# Editing a nanobody against a Myxococcia helix-hairpin-helix protein

The target is a helix-hairpin-helix DNA-binding motif class 1 domain-containing protein from Myxococcia, possibly a single domain of it.

Target sequence: MQTSYTQITRQFFFIALFLLGMTAPAMAKKSAIKGVININTATPEQLTLLPRVGKKIAARIIKYRVKFKKFKSTTELMKVRGIGKKTFAKMKKNLTTQQPTKFTLAN

Starting nanobody, numbered sequentially along the chain: QVQLQESGGGLVQPGGSLRLSCAASGSIFSKLDIGWYRQAPGKQRELVAAILSDGETNYADSVKGRFTISRDNAKNTVYLQMNSLKPEDTAVYYCTALSLRRFAEYWGQGTQVTVSS

A model of the two together, with the target as the first chain:
Amino acid sequence: MQTSYTQITRQFFFIALFLLGMTAPAMAKKSAIKGVININTATPEQLTLLPRVGKKIAARIIKYRVKFKKFKSTTELMKVRGIGKKTFAKMKKNLTTQQPTKFTLAN
Amino acid sequence: QVQLQESGGGLVQPGGSLRLSCAASGSIFSKLDIGWYRQAPGKQRELVAAILSDGETNYADSVKGRFTISRDNAKNTVYLQMNSLKPEDTAVYYCTALSLRRFAEYWGQGTQVTVSS
């Protein structure tokens, strides 16, 4: 009798957390990171952490900064082919041109 | 796959000159955009100079008039001529190559430049 309550409560708690965890990651897909990426210094791998940035767009971002020396502001990212207003809005809180890259992965 | 090898770093007095070389292999060199980045202790890396596949060049404001980037496609090599060196030019200098065909950026291991009395 004593182990029944403990085991059932523990099993239900783990199952509930698992189900909630699975749904939460799918609904939170605006950004893979917490923090900021400096678009003038970031690696291609770091840039691909931004929403809708794959390796093609990452290479275009790097092309922009080598062609024009640097991004003068984060909004200049919208001059890169494949980054429009809607895409920029999803990532702008994670962008900087002035602070070092500093982020953690979002679960 | 692109491999990059830097050379020509060293110790030099203020006002002196160095020439960095970056030899590339493993891809069509003439189609690569080549850059030099530097990183000083405690600072973020910064783009110093770039030479694009079409020959266009760009320089950071801090090095304009003192540094010259050039490429020799026959030797698969990019050069960075650094004149009138200052203590603030002290850094590890990295050669990089951007391939838009492969959507990839390649980095050398870096070469140390030290400008000190």

All structures here, and the effects of all edits, are computed predictions rather than measurements.

## 1. L98Y

The edit is L98Y, and the predicted hold on the target is far looser. In the starting design, Leu98 of CDR3 rests against target Ala59, Ile62 and Lys63, along one helix. With tyrosine there is no reliable docking arrangement, so new contacts cannot be read. The longer, polar-tipped ring may fit this patch poorly. The starting design remains the baseline.

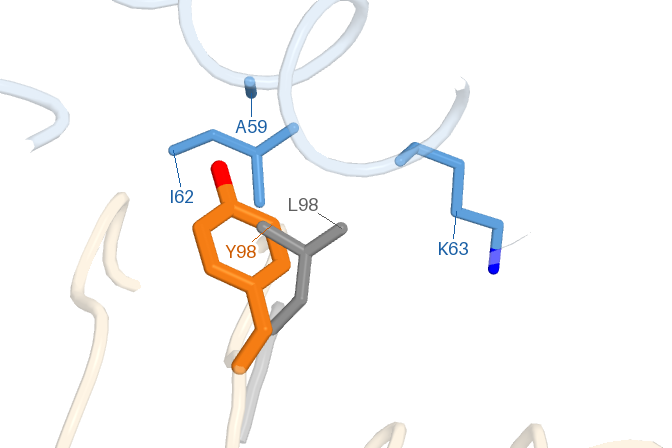
L98Y beside target Ala59, Ile62 and Lys63, with the old side chain gray, the new one orange and target residues blue. Here and below, any dashes link polar atoms that lie close in one sampled model; the text counts only contacts that most of the models share.

## 2. Y59V and F103Y

Predicted binding places Y59V with F103Y above the baseline. Binder position 59, in CDR2, only grazes target Lys69 as either tyrosine or valine. In CDR3, Tyr103 lies against target Lys55, Lys56 and Ala59, just as phenylalanine does. Either ring suits the hydrocarbon stems of lysines. The unchanged contacts do not explain the gain, and neither edit can take the credit alone. Both carry forward.

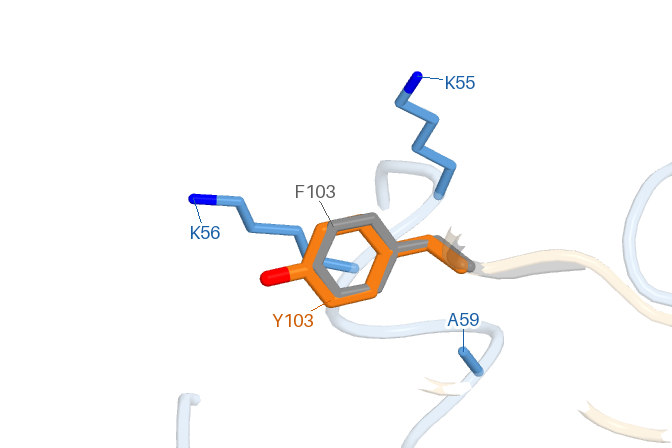
F103Y with target Lys55, Lys56 and Ala59.

## 3. E105Y

E105Y is a predicted gain for binding. Glu105 in CDR3 touches target Pro44 and Ile62, whereas tyrosine keeps only Pro44. An aromatic face plausibly suits the proline ring better than a charged carboxylate does.

The nanobody also repositions. Framework Tyr37 now meets target Thr43 and hydrogen-bonds to target Arg65, and binder Gln44 moves from target Pro100 to Thr101. Binder Asp33 stops packing against target Lys63, and binder Glu56 loses its salt bridge to target Lys67. The benefit may come from this wider rearrangement. Tyr105 joins the baseline.

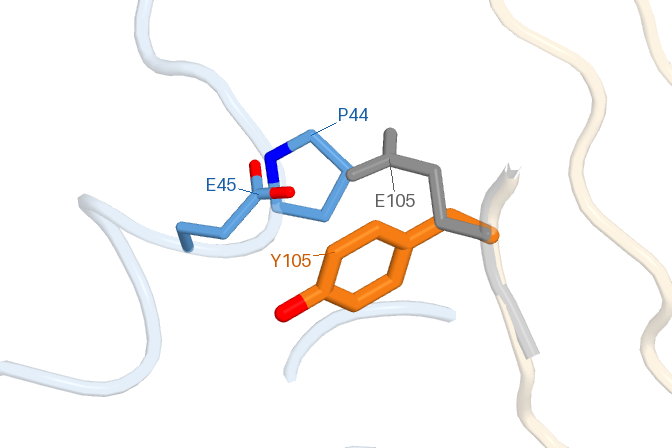
E105Y with target Pro44 and Glu45, the old binder superimposed on the new pose.

## 4. L100Q and Y105L

L100Q with Y105L is expected to lower affinity sharply. In CDR3, Gln100 retains leucine's contacts with target Ala59 and Lys63 and adds a hydrogen bond to the Ala59 backbone. Leu105 still touches target Pro44.

However, the pose moves, undoing the recently gained contacts of binder Tyr37 and Gln44. Binder Leu98 gains target Ile62 and Lys63, and binder Asp61 pairs with target Lys69, apparently without compensating. The two edits' effects cannot be separated, and neither is kept.

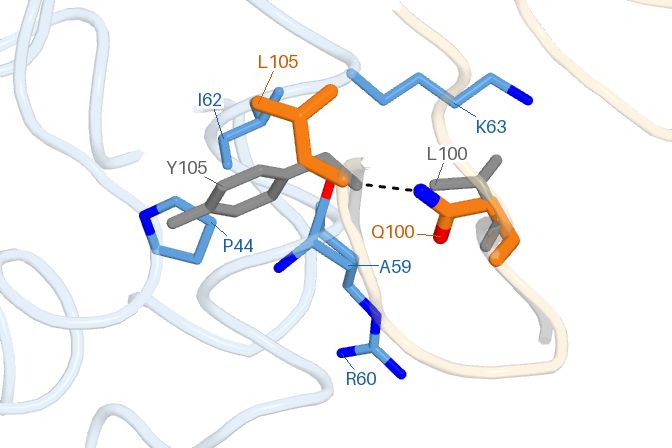
Y105L and L100Q with target Pro44, Ala59, Arg60, Ile62 and Lys63, the old binder superimposed on the new pose.

## 5. Y105N

Y105N is worth a look because it greatly impairs predicted binding. Asparagine touches target Pro44 and Ile62, as the original glutamate does, and several starting contacts return, including binder Gln44 against target Pro100. Binder Tyr37 loses target Thr43 and Arg65. This single edit suggests that a small polar side chain cannot support the arrangement that tyrosine does. The baseline keeps Tyr105.

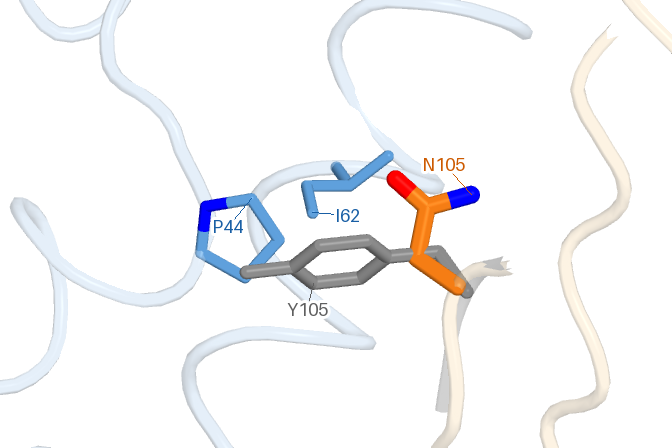
Y105N with target Pro44 and Ile62, the old binder superimposed on the new pose.

## 6. L52F

The edit is L52F, and the modelled grip is looser. Leu52 in CDR2 makes a nonpolar contact with target Val66, and phenylalanine extends this to Lys63 and Lys67. The binder shifts, and its Asn58 gains hydrogen bonds to the backbone of target Val66 and Lys67. Meanwhile binder Tyr37 leaves target Thr43 and Arg65, and binder Gln44 leaves target Thr101. More local contact seems to cost framework contact here, so Leu52 stays.

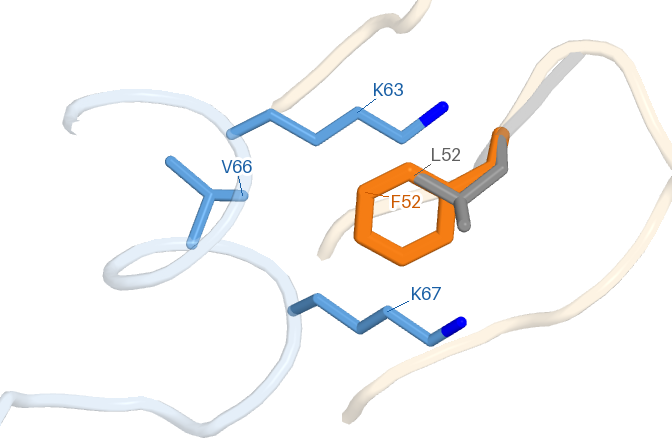
L52F with target Lys63, Val66 and Lys67, the old binder superimposed on the new pose.

## 7. R101P

The prediction for R101P puts it above the baseline. Neither arginine nor proline at this CDR3 position touches the target consistently. Nearby, binder Tyr103 gains packing on target Ala59, while binder Leu100 loses target Lys63. The effect is probably indirect: proline restricts the loop's backbone, and the edit removes a positive charge near a lysine-rich surface. The contacts do not distinguish these explanations. Pro101 carries forward.

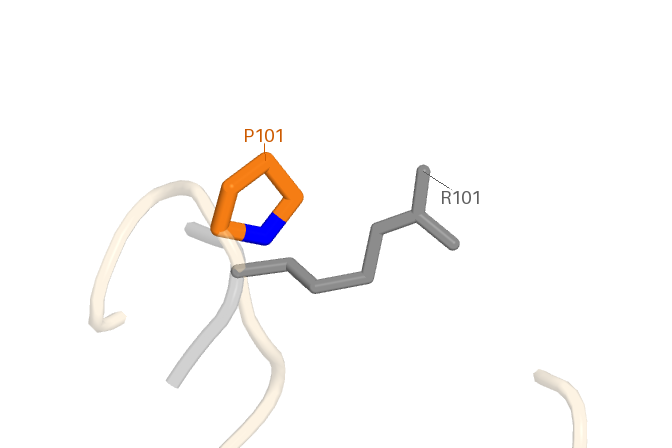
R101P, with no target residue close enough to be drawn.

## 8. L52F and N58Q

L52F with N58Q is a large predicted loss for binding. Phe52 touches only target Val66, as leucine does. Also in CDR2, Asn58 hydrogen-bonds to the backbone of target Arg65 and lies against Val66 and Lys69. Glutamine, one carbon longer, trades all this for a bond to the backbone of target Asn40. Binder Gln44 also exchanges its bond to target Gln46 for one to the backbone of target Phe103.

The loss exceeds that of L52F alone, hinting that asparagine's shorter reach matters, although the baseline has changed in between. Both edits are dropped.

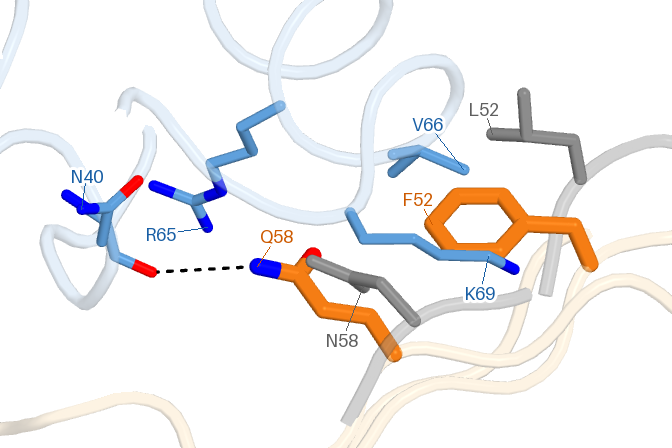
N58Q and L52F with target Asn40, Arg65, Val66 and Lys69.

## 9. Y103F

Y103F is expected to leave affinity about the same. Both rings cover target Lys55, Lys56 and Ala59, so the hydroxyl appears dispensable on this baseline. That gives little reason to credit F103Y alone for the gain in variant 2. Tyr103 stays.

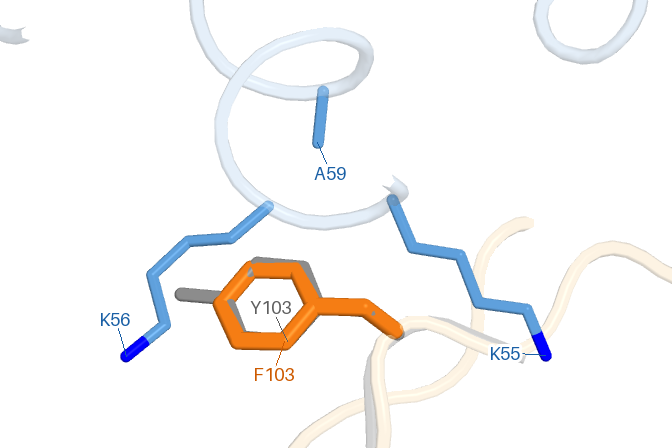
Y103F with target Lys55, Lys56 and Ala59.

## 10. A50L and Y105H

A50L with Y105H merits a look because it strongly weakens modelled binding. Ala50 in CDR2 skims target Val66, and leucine adds only a faint contact with Ile62. His105 keeps target Pro44 and gains a hydrogen bond to Glu45, while binder Tyr37 bonds to the backbone of target Ala42.

Against this, binder Asn58 loses target Arg65 and Lys69, and binder Gln44 loses target Gln46. Extra bulk at position 50 may disturb CDR2, or histidine may be a poor stand-in for tyrosine. Neither edit is isolated, and the baseline stands.

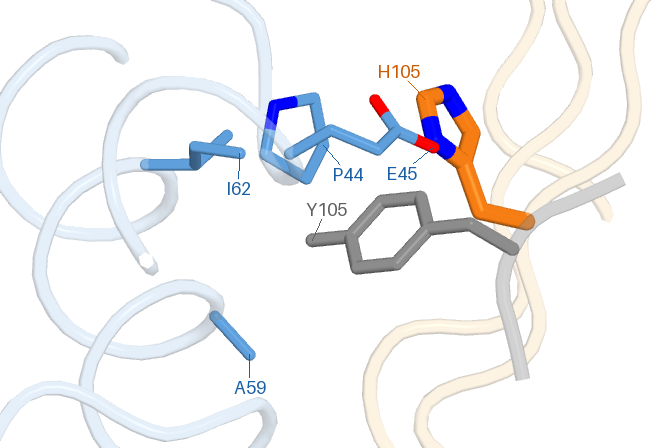
Y105H with target Pro44, Glu45, Ala59 and Ile62.

## 11. Y105P

The edit is Y105P, and the computed hold is much weaker. Tyrosine sits against target Pro44, but the proline variant has no dependable placement on the target. Proline lacks tyrosine's reach and constrains the backbone, either of which could be responsible. Tyr105 is retained.

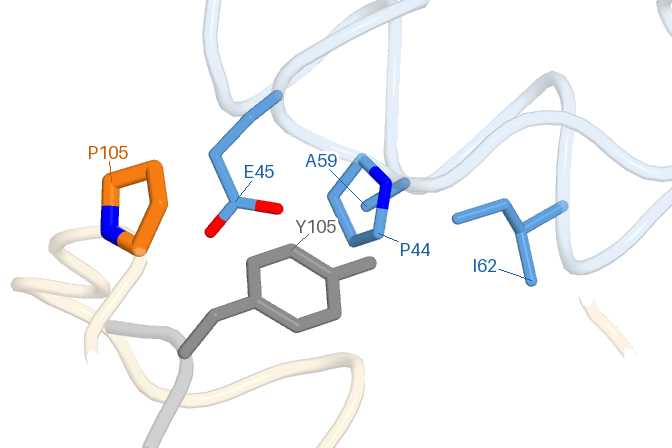
Y105P with target Pro44, Glu45, Ala59 and Ile62, the variant superimposed on the earlier design's pose.

## 12. E56Q

Predicted binding puts E56Q roughly level with the baseline. Glu56 in CDR2 forms a salt bridge with target Lys69, whereas neutral glutamine merely brushes target Val66 and Lys67. The charge pair seems to contribute little, as is common for salt bridges exposed to water. Glu56 stays.

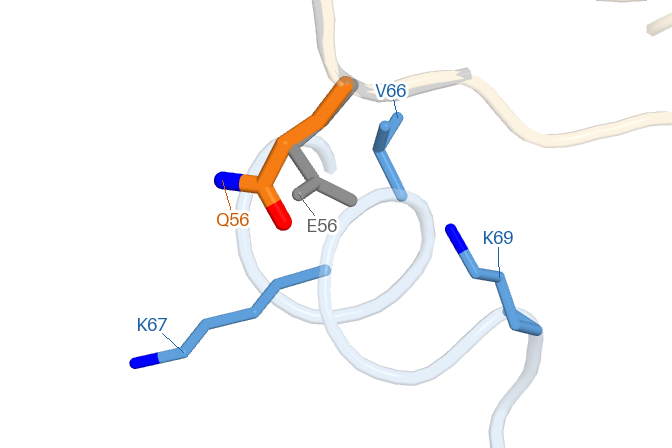
E56Q with target Val66, Lys67 and Lys69.

## 13. Y105E

Y105E is a heavy loss for predicted binding. Restoring the original glutamate removes the ring from target Pro44 and leaves the binder's position uncertain. A carboxylate near target Glu45 may be unfavorable. Yet glutamate does allow a defined pose in the starting design, so its effect appears to depend on the rest of the binder. The edit is discarded.

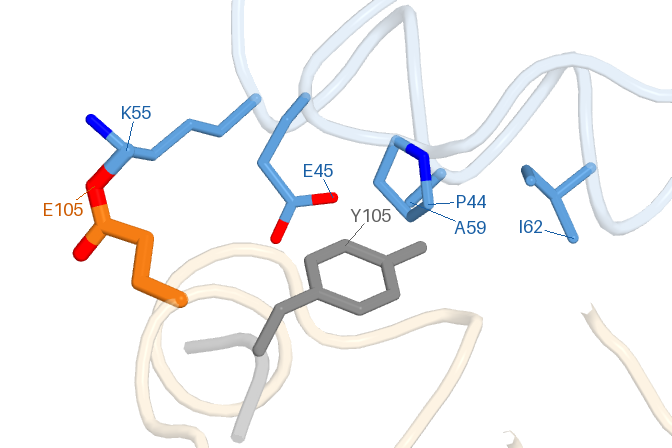
Y105E with target Pro44, Glu45, Lys55, Ala59 and Ile62.

## 14. Y103M and Y105R

Y103M with Y105R is expected to reduce affinity greatly. The pair replaces two CDR3 rings, one against target Lys55, Lys56 and Ala59 and the other against target Pro44, with flexible chains. No convincing complex emerges. Losing both flat surfaces is a plausible cause, but the share due to each edit is unknown. Both tyrosines remain.

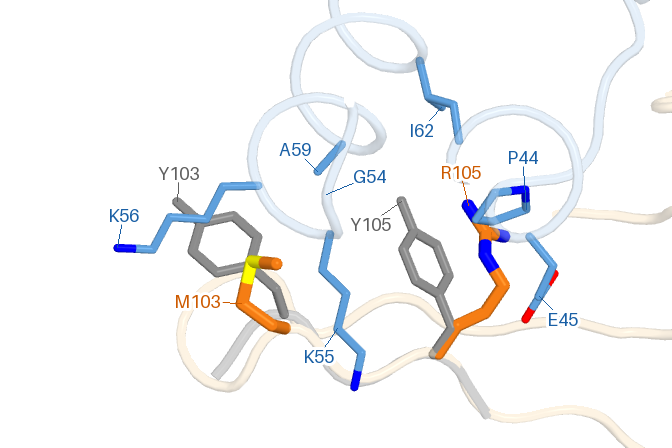
Y103M and Y105R with target Pro44, Glu45, Lys55, Lys56, Ala59 and Ile62, the variant superimposed on the earlier design's pose.

## 15. T57N

T57N is of interest because it hardly moves predicted binding. This CDR2 position hydrogen-bonds to target Lys69 through its own backbone, which likely explains why either side chain serves. Binder Leu52 picks up target Lys67 with no evident benefit. The baseline keeps Thr57.

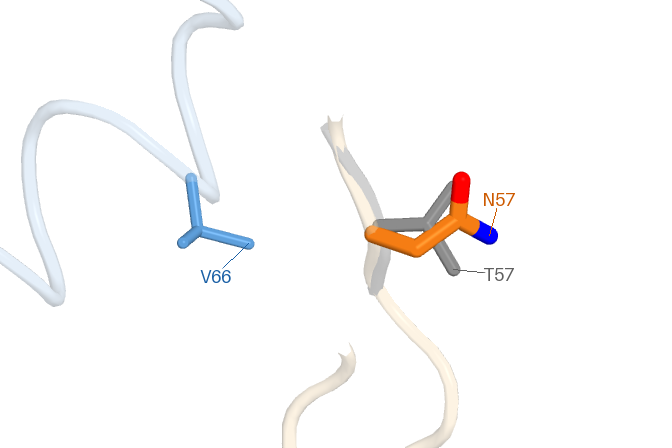
T57N with target Val66, the old binder superimposed on the new pose.

## 16. L98F

The edit is L98F, and the predicted hold is about as tight as before. In the current pose, Leu98 scarcely reaches target Ala59, while phenylalanine rests against it. A ring therefore seems tolerable here. The contrast with L98Y could reflect the hydroxyl or the different baseline, in which leucine lies closer to the helix. Leu98 stays.

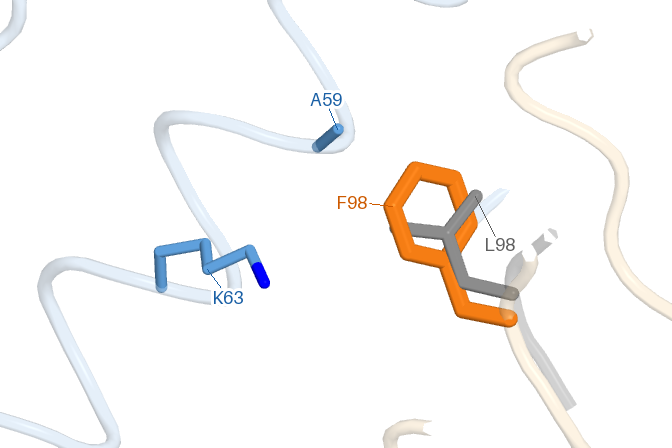
L98F with target Ala59 and Lys63.

## 17. D33E and Y105W

Computed binding places D33E with Y105W below the baseline. Asp33 in CDR1 forms a salt bridge with target Lys63, but the longer glutamate finds no lasting partner. Trp105 keeps target Pro44 and extends to Lys55 and Ala58. Binder Leu98 and Leu100 gain contacts on that helix, while binder Asn58 loses its bond to the target Arg65 backbone.

The drop is milder than for other variants replacing Tyr105, consistent with a preference for a large ring, though either edit could cause it. Neither is kept.

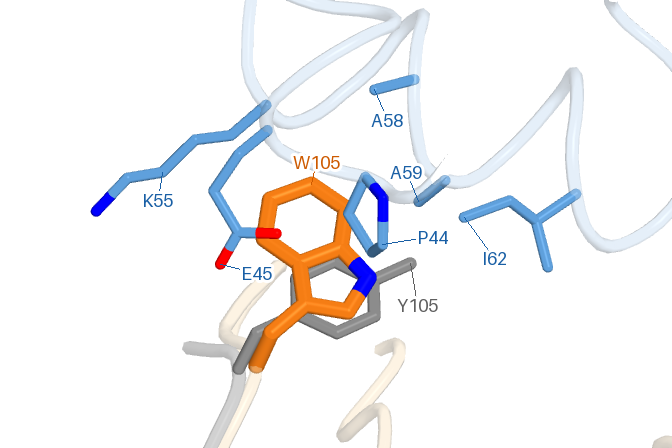
Y105W with target Pro44, Glu45, Lys55, Ala58, Ala59 and Ile62.

## The resulting design

The best design is variant 7, carrying Y59V, R101P, F103Y and E105Y. It is predicted to bind far better than the start, with a confidently modelled interface.

Final sequence: QVQLQESGGGLVQPGGSLRLSCAASGSIFSKLDIGWYRQAPGKQRELVAAILSDGETNVADSVKGRFTISRDNAKNTVYLQMNSLKPEDTAVYYCTALSLPRYAYYWGQGTQVTVSS

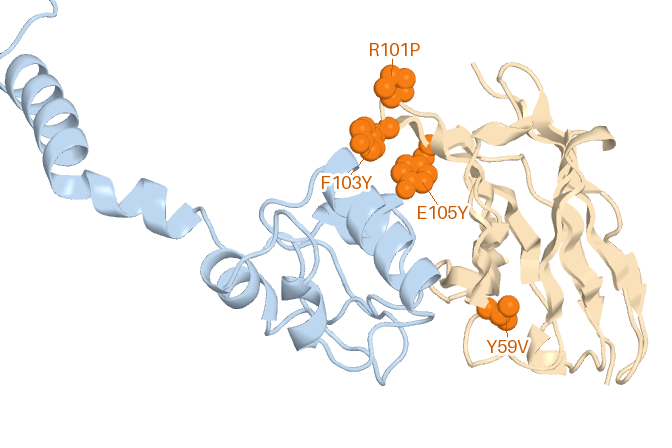
The final complex, with the target pale blue, the binder pale orange and side chains that differ from the start as orange spheres.

## What the predictions favor against this target

The clearest preference is for tyrosine at binder position 105, against target Pro44. It accompanies a pose in which the framework carries much of the interface. Binder Tyr37 meets target Thr43 and Arg65, binder Gln44 and Arg45 bond to target Gln46, binder Leu47 pairs its backbone with target Thr41, and binder Trp107 meets target Thr43 and Glu45. These framework residues are not themselves varied, so their importance is inferred.

Elsewhere in CDR3, the predictions favor proline over arginine at 101 and accept either tyrosine or phenylalanine at 103, over target Lys55, Lys56 and Ala59. Position 98 takes leucine or phenylalanine.

In CDR2, they favor leucine at 52 against target Val66 and, less certainly, the short amide of Asn58 beside the target Arg65 backbone. Positions 56 and 57 tolerate the polar replacements tried. Binder Asp33 and Asp61 complement target Lys63 and Lys70, though neither pairing is tested alone.

The predictions argue against asparagine, glutamate or proline at 105, phenylalanine at 52 and, at least in the starting pose, tyrosine at 98. More broadly, they disfavor local gains in packing or hydrogen bonding that come at the expense of the contacts made by binder Tyr37, Gln44 and Asn58.